The binder covered a surface near the N-terminus of reactive intermediate/imine deaminase, made up of a strand, the loop following it and part of a nearby helix. All structures and binding effects described here came from computation rather than measurement.

Target sequence: MKEVLFSKDAPVPIGPYSQAIKTGNLIFLSGQIGINPSTGSLFTTLEEQFHQIMKNIQAILKISNASLDSIIKTTIFITNMSEFPQINDLYKQYFTSSFPARSTVEVSKLPKSALIEIEAIAWAP

Starting nanobody, numbered sequentially like the target: EVQLVESGGGVVQPGRSLRLSCAASGFSVSRAMMHWVRQAPGKGLEWIGNIVGIDFTEYNPSLKSLVTISRDDSTNTLYLQMNSLRAEDTAIYYCARGYGAVYKGISLYIKSDYWGKGTLVTVSS

Predicted complex (target, then binder):
């Protein structure tokens, strides 16, 4: 069965997609960019965008009583691979037990000229 | 305080159209997932459709040719336009603020934190 998740504390969809879909114990989250859900504005720095992405993901997971530690896989899209060390420093701060499986890919462009986008898969019984 | 107040119900002849309103307060409908649901006499709840994000709508397949959901952000009001009304459309119509939906085959169960009190529509000669 399919469950659509929606959090008012994450950005509303700007296209034909759900913030997340849950099936069984797996949650598939749409890629998040660093948009403030209250203003709809993208933050300017990589660090601000990263922080907001994690807040958005956390808000969506909370709908199913899950947390960032429920994440089992992330895919990180960036526009500049030279930022990889800074991304690692930011990333490690958000996980308290084990780190998710991860891919990091450099892309030519992201929506709204974002510097970073993160999609996630979570396990939530 | 979150409130949802439906209006526009009443007695209407078969084949006519009717527009229902749902006035919301305590939150912005533009930042919510909003549902219309109905309950015919002696029957369970039937999901009609939703609107989320920037006017993305989804409808019960059995009703999608007969209904249109819209909203007016300036008045914070949700609408349900119903066309070609039939006796079987007699029901209490509710709006609800959602945080998800569960799809089990063709059946849909909404997850909602606030419901309106409903407005009665009677389709009769």
């Amino acid at each position: 069965m399919k469950e659509v998740l929606f959090s008012k504390d994450a950005p509303v969809p700007i296209g034909p997609y759900s913030q997340a879909i849950k099936t069984g114990n797996l949650i598939f989250l749409s890629g998040q960019i660093g948009i403030n859900p209250s203003t709809g504005s993208l933050f300017t720095t990589l660090e601000e965008q990263f922080h907001q992405i994690m807040k958005n993901i956390q808000a969506i997971l909370k709908i199913s009583n899950a947390s960032l530690d429920s994440i089992i896989k992330t895919t990180i899209f960036i526009t500049n691979m030279s930022e990889f060390p800074q991304i690692n420093d930011l990333y490690k701060q958000y996980f308290t037990s084990s780190f998710p499986a991860r891919s990091t890919v450099e892309v030519s462009k992201l929506p709204k000229s974002a510097l970073i986008e993160i999609e996630a898969i979570a396990w939530a019984p | 305080e979150v409130q949802l107040v439906e209006s526009g119900g009443g007695v209407v002849q078969p084949g006519r159209s009717l527009r229902l309103s749902c006035a919301a307060s305590g939150f912005s409908v533009s930042r919510a997932m909003m549902h219309w649901v109905r309950q015919a006499p002696g029957k369970g709840l039937e999901w009609i459709g939703n609107i989320v994000g920037i006017d993305f709508t989804e409808y019960n397949p059995s009703l999608k040719s007969l209904v249109t959901i819209s909203r007016d952000d300036s008045t914070n009001t949700l609408y349900l336009q119903m066309n070609s009304l039939r006796a079987e459309d007699t029901a209490i119509y509710y709006c609800a603020r959602g945080y998800g939906a569960v799809y089990k085959g063709i059946s849909l169960y909404i997850k909602s934190d606030y419901w309106g009190k409903g407005t009665l529509v009677t389709v009769s000669s």

The binder's CDR3 ran along the strand, with Tyr99, Ala101 and Tyr103 forming backbone hydrogen bonds to target Phe6, Val4 and Lys2, respectively, and Lys111 forming a salt bridge with target Glu3. Binder Met33 and Val52 rested against target Phe6, while Ile54 and Phe56 of CDR2 met the target loop spanning Ile14 to Pro16. Each variant was made by mutating the working design, the best binder so far.

## Variant 1

Ala32Val/Val52Leu/Phe56Trp/Tyr99Trp enlarged four side chains. Ala32 had grazed target Phe6, Val52 had pressed against it, Phe56 had covered the loop, and Tyr99 had contacted target Phe6 and Ile63. The variant showed a large loss in predicted affinity. No reliable pose emerged, possibly because of crowding, but no single mutation could be blamed.

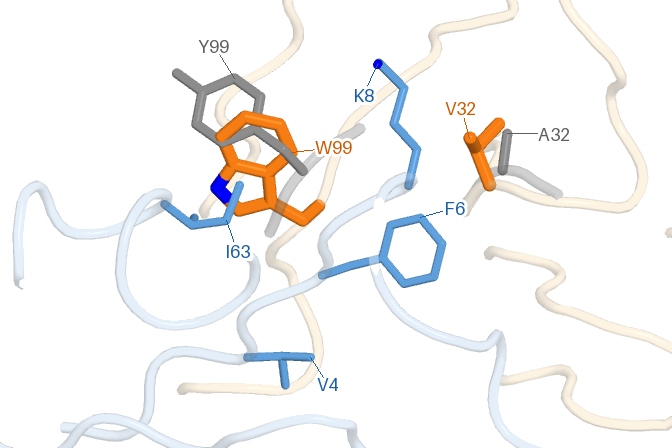
Tyr99Trp and Ala32Val overlaid on the earlier pose near target Val4, Phe6, Lys8 and Ile63, with old side chains gray, new ones orange and target residues blue. These views use one predicted model apiece and draw its polar contacts as dashes; the discussion ignores those that don't recur across predictions.

## Variant 2

Arg31Met replaced a CDR1 residue that brushed target Phe6, Lys8, Val12, Pro37 and Ser38. It proved roughly neutral for modelled binding and was not kept. Methionine stayed in faint contact with target Phe6, Val12 and Pro37, while binder Ile54 lost its packing against target Ile14. The charge apparently contributed little here.

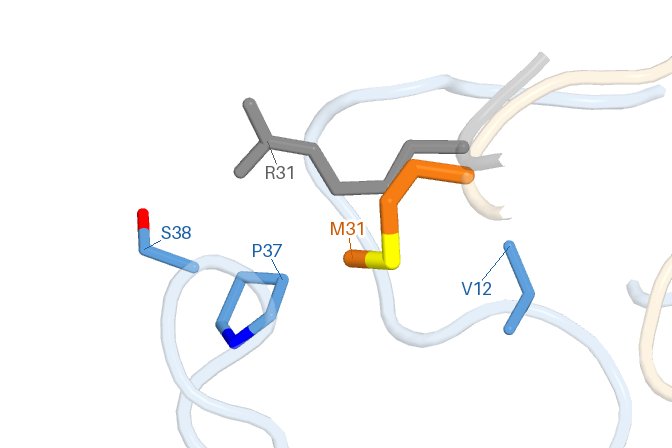
Arg31Met beside target Val12, Pro37 and Ser38.

## Variant 3

Arg31Met/Gly100Ala repeated that mutation and added a methyl group where glycine had skimmed target Val4 and Phe6. According to the model, the pair likely weakened binding greatly. The binder could not be placed with confidence. Comparison with Arg31Met alone implicated Gly100Ala, at least in this sequence context.

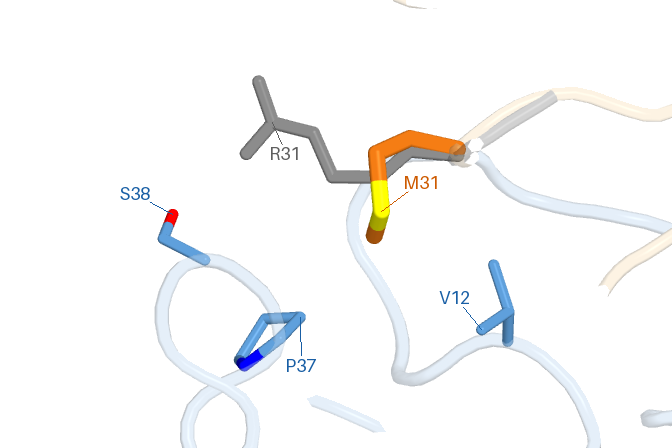
Arg31Met overlaid on the earlier pose near target Val12, Pro37 and Ser38.

## Variant 4

Ala101Val altered the residue whose backbone paired with target Val4. The variant was predicted to bind tighter than the working design and replaced it. The hydrogen bond persisted, and binder Lys111 gained packing against target Glu3. Valine's β-branched side chain favors an extended backbone, which may have steadied the strand pairing.

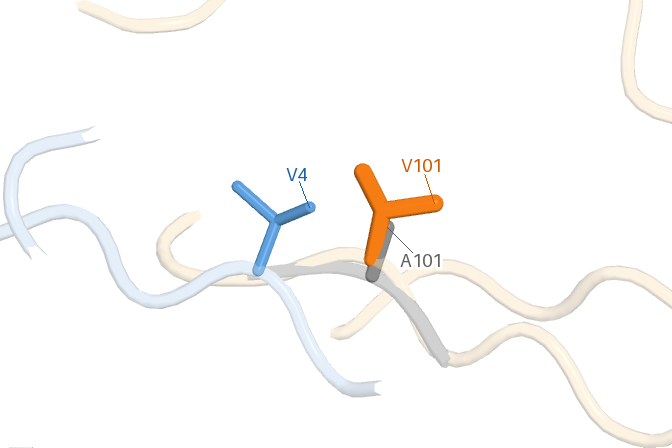
Ala101Val beside target Val4.

## Variant 5

Gly100Ala/Lys104Asp changed a glycine lightly touching target Val4 and a lysine lying against target Met1. The computed result was an improvement, and both mutations were carried forward. Ala100 grazed target Glu3, Val4 and Leu5, Asp104 kept only slight contact with target Met1, and binder Lys111 lost its new packing. These contacts did not explain the gain. Unlike in variant 3, Ala100 was accommodated, perhaps because the surrounding sequence differed.

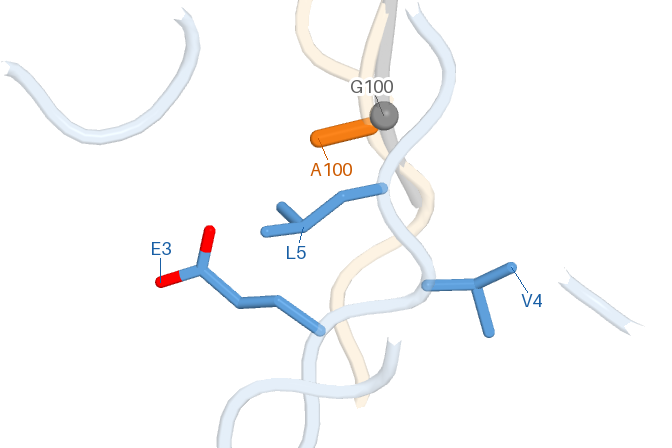
Gly100Ala beside target Glu3, Val4 and Leu5.

## Variant 6

In Glu58Asp/Tyr99Lys/Val102Ile/Ser112Ala, Tyr99 had contacted target Phe6 and Ile63, Val102 had met target Met1 and Glu3, and the other two had lacked lasting contacts. Predicted affinity fell sharply. Lys99 retained both partners, but Ile102 lost its packing with target Met1. A charge beside the target's hydrophobic Ile63 was one plausible cost.

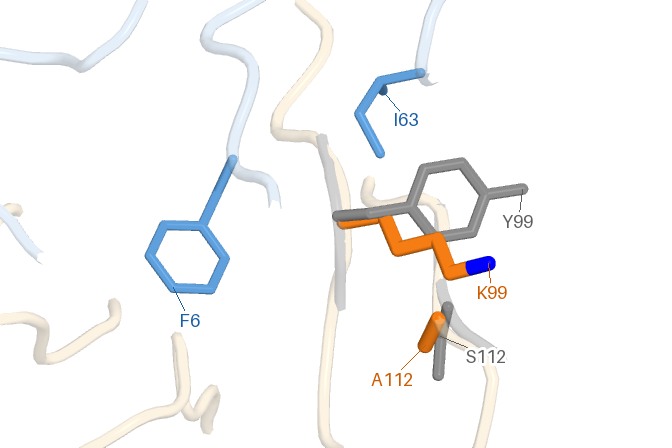
Tyr99Lys and Ser112Ala with target Phe6 and Ile63.

## Variant 7

Gly53Val/Gly98Ile replaced two glycines, the first just reaching target Val12 and Pro13, the second target Phe6. This was a major loss for modelled binding. No dependable pose was found, suggesting that at least one site needed glycine's small size or backbone freedom.

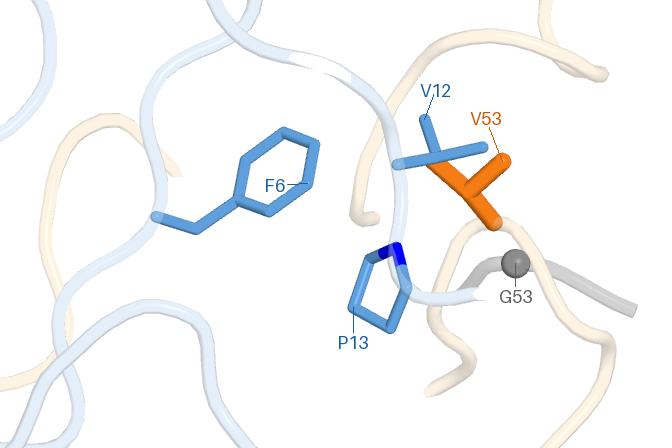
Gly53Val overlaid on the earlier pose near target Phe6, Val12 and Pro13.

## Variant 8

Tyr103Val removed the ring from the residue hydrogen-bonded to the backbone of target Lys2. The model indicated that binding was likely much diminished. The bond survived, so the contacts gave no direct explanation. Tyrosine had lain against target Lys2 and Val4 in the starting design, and valine may have been too short to offer such cover.

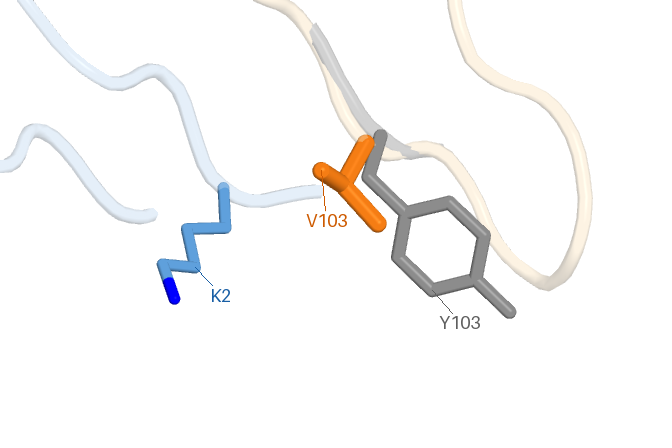
Tyr103Val beside target Lys2.

## Variant 9

Ser28Thr/Ala32Ser/Tyr99Leu/Val102Ile involved two loops. In CDR1, Ser28 had made no stable contact and Ala32 had brushed target Phe6. In CDR3, Tyr99 had engaged target Phe6 and Ile63, and Val102 target Met1 and Glu3. The variant was expected to bind far more weakly than the working design. Without a trustworthy pose, the cause remained unresolved.

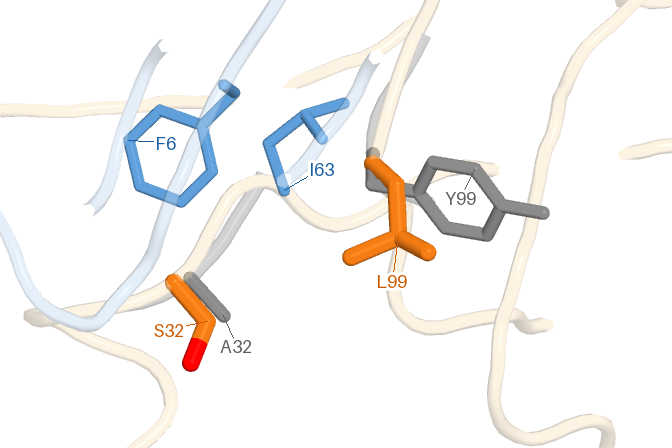
Tyr99Leu and Ala32Ser with target Phe6 and Ile63.

## Variant 10

Tyr99Leu/Val102Ile repeated only the CDR3 mutations, at the sites facing target Phe6 and Ile63 and target Met1 and Glu3. The prediction was a large regression. Both residues kept their partners, which suggested that side-chain shape mattered beyond simply making contact.

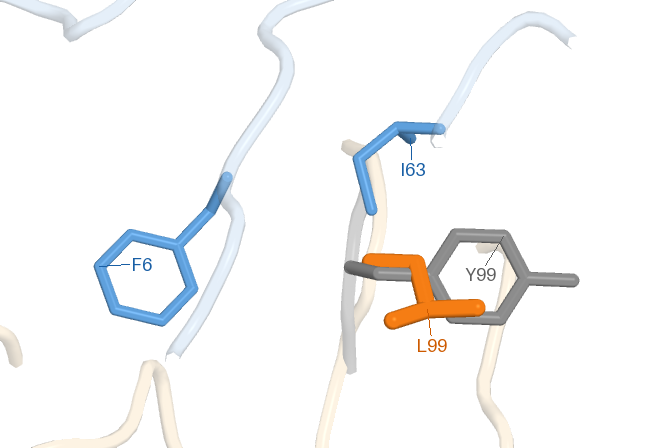
Tyr99Leu with target Phe6 and Ile63.

## Variant 11

Tyr99Leu alone changed the residue bonded to target Phe6 and resting on Ile63. Computed affinity dropped, though less than with the pair. Leucine preserved both contacts, and binder Tyr103 gained packing against target Val4. The tyrosine ring probably fitted this site better, and Val102Ile appeared to have deepened the previous loss.

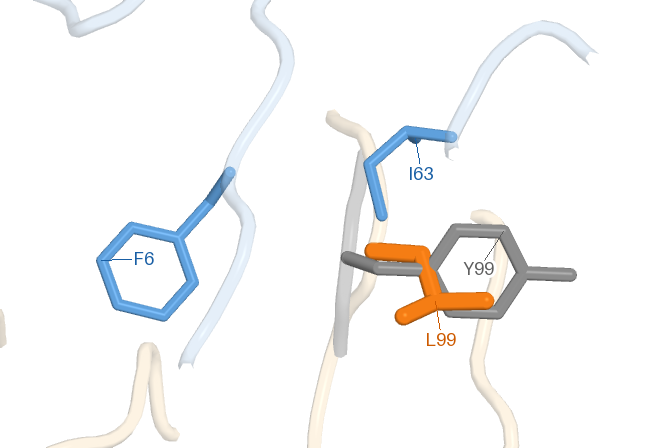
Tyr99Leu beside target Phe6 and Ile63.

## Variant 12

Val101Tyr put a ring on the residue paired with the backbone of target Val4. It amounted to a loss for predicted binding. Tyr101 kept the bond and added packing against Val4, and binder Ala100 settled against target Glu3, but binder Tyr103 lost its hydrogen bond to target Lys2. The added bulk may have disturbed the neighboring strand pairing.

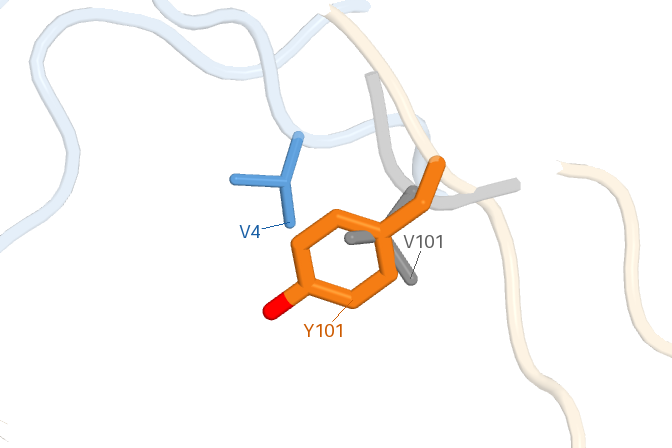
Val101Tyr beside target Val4.

## Variant 13

Ala32Tyr/Asp104Trp enlarged residues in marginal contact with target Phe6 and Met1, respectively. By the model's account, binding likely suffered severely. Yet Tyr32 packed against target Lys8 and Trp104 against target Met1, while binder Arg31 bonded to the Lys8 backbone and binder Tyr103 met target Val4. These added contacts left the loss unexplained.

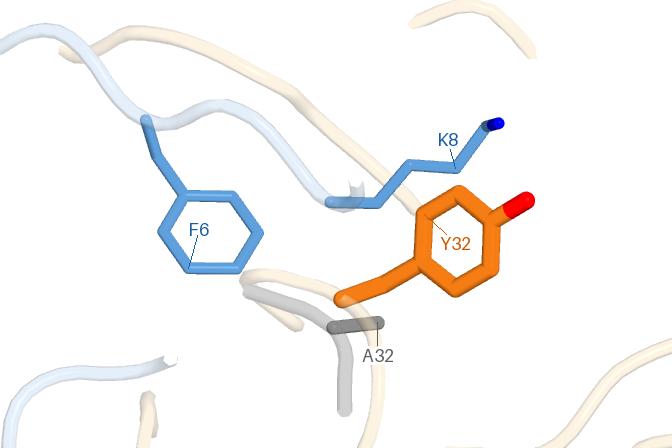
Ala32Tyr beside target Phe6 and Lys8.

## Variant 14

In Arg31Met/Ile54Glu/Ile106Thr/Leu108Pro, Arg31 had hydrogen-bonded to the backbone of target Pro37, Ile54 had grazed target Pro13, and the others had made no persistent contact. The variant was predicted to bind tighter and became the working design. Met31 lightly touched target Phe6, Lys8, Val12 and Pro37, Glu54 still grazed Pro13, and binder Tyr103 gained packing against target Val4. Proline might have stiffened CDR3, but no mutation could be credited individually.

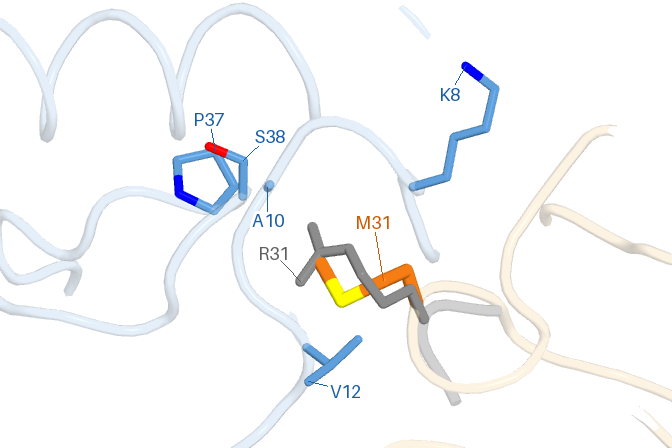
Arg31Met with target Lys8, Ala10, Val12, Pro37 and Ser38.

## Variant 15

Gly98Leu/Val101Lys changed a glycine skimming target Phe6 and the valine paired with target Val4. The computed outcome was a steep decline from the working design. No reliable placement was obtained. As in variant 7, bulk at position 98 was a possible cause, although the lysine could also have contributed.

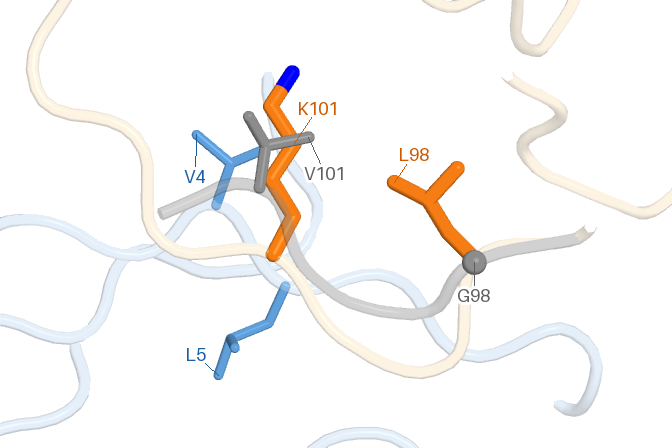
Val101Lys and Gly98Leu overlaid on the earlier pose near target Val4 and Leu5.

## The resulting design

Variant 14 was the best overall, carrying Arg31Met/Ile54Glu/Gly100Ala/Ala101Val/Lys104Asp/Ile106Thr/Leu108Pro. Its predicted binding was far better than that of the starting design, and its interface was modelled with moderate confidence.

Final sequence: EVQLVESGGGVVQPGRSLRLSCAASGFSVSMAMMHWVRQAPGKGLEWIGNIVGEDFTEYNPSLKSLVTISRDDSTNTLYLQMNSLRAEDTAIYYCARGYAVVYDGTSPYIKSDYWGKGTLVTVSS

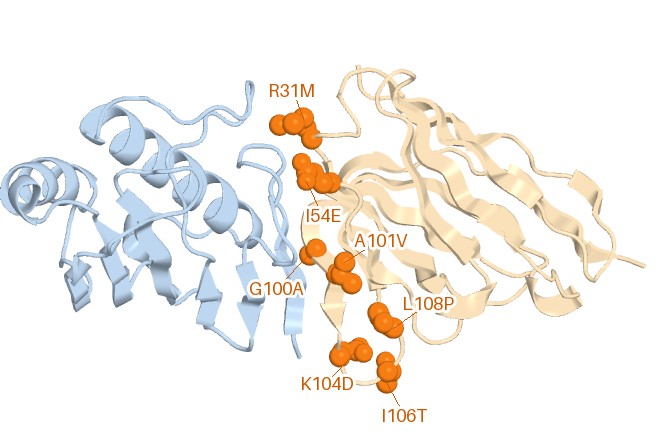
The final complex, with the target pale blue, the binder pale orange and side chains differing from the start as orange spheres.

The predictions favored a CDR3 paired through the backbone at positions 99, 101 and 103 with target Phe6, Val4 and Lys2. Side chains mattered even when those bonds survived: tyrosine was preferred to leucine at 99 and to valine at 103, and valine to alanine or tyrosine at 101. Valine also seemed preferable to isoleucine at 102. Around this strand, the binder's hydrophobic Met33 and Val52 met target Phe6, aromatic Phe56 covered target Ile14 to Pro16, Arg97 lay against target Lys8, and Lys111 paired with target Glu3, although none was tested alone. The predictions argued against bulk at binder positions 32, 53 and 98, with the caveat that these changed only alongside others, and against pursuing extra contacts at the expense of strand pairing.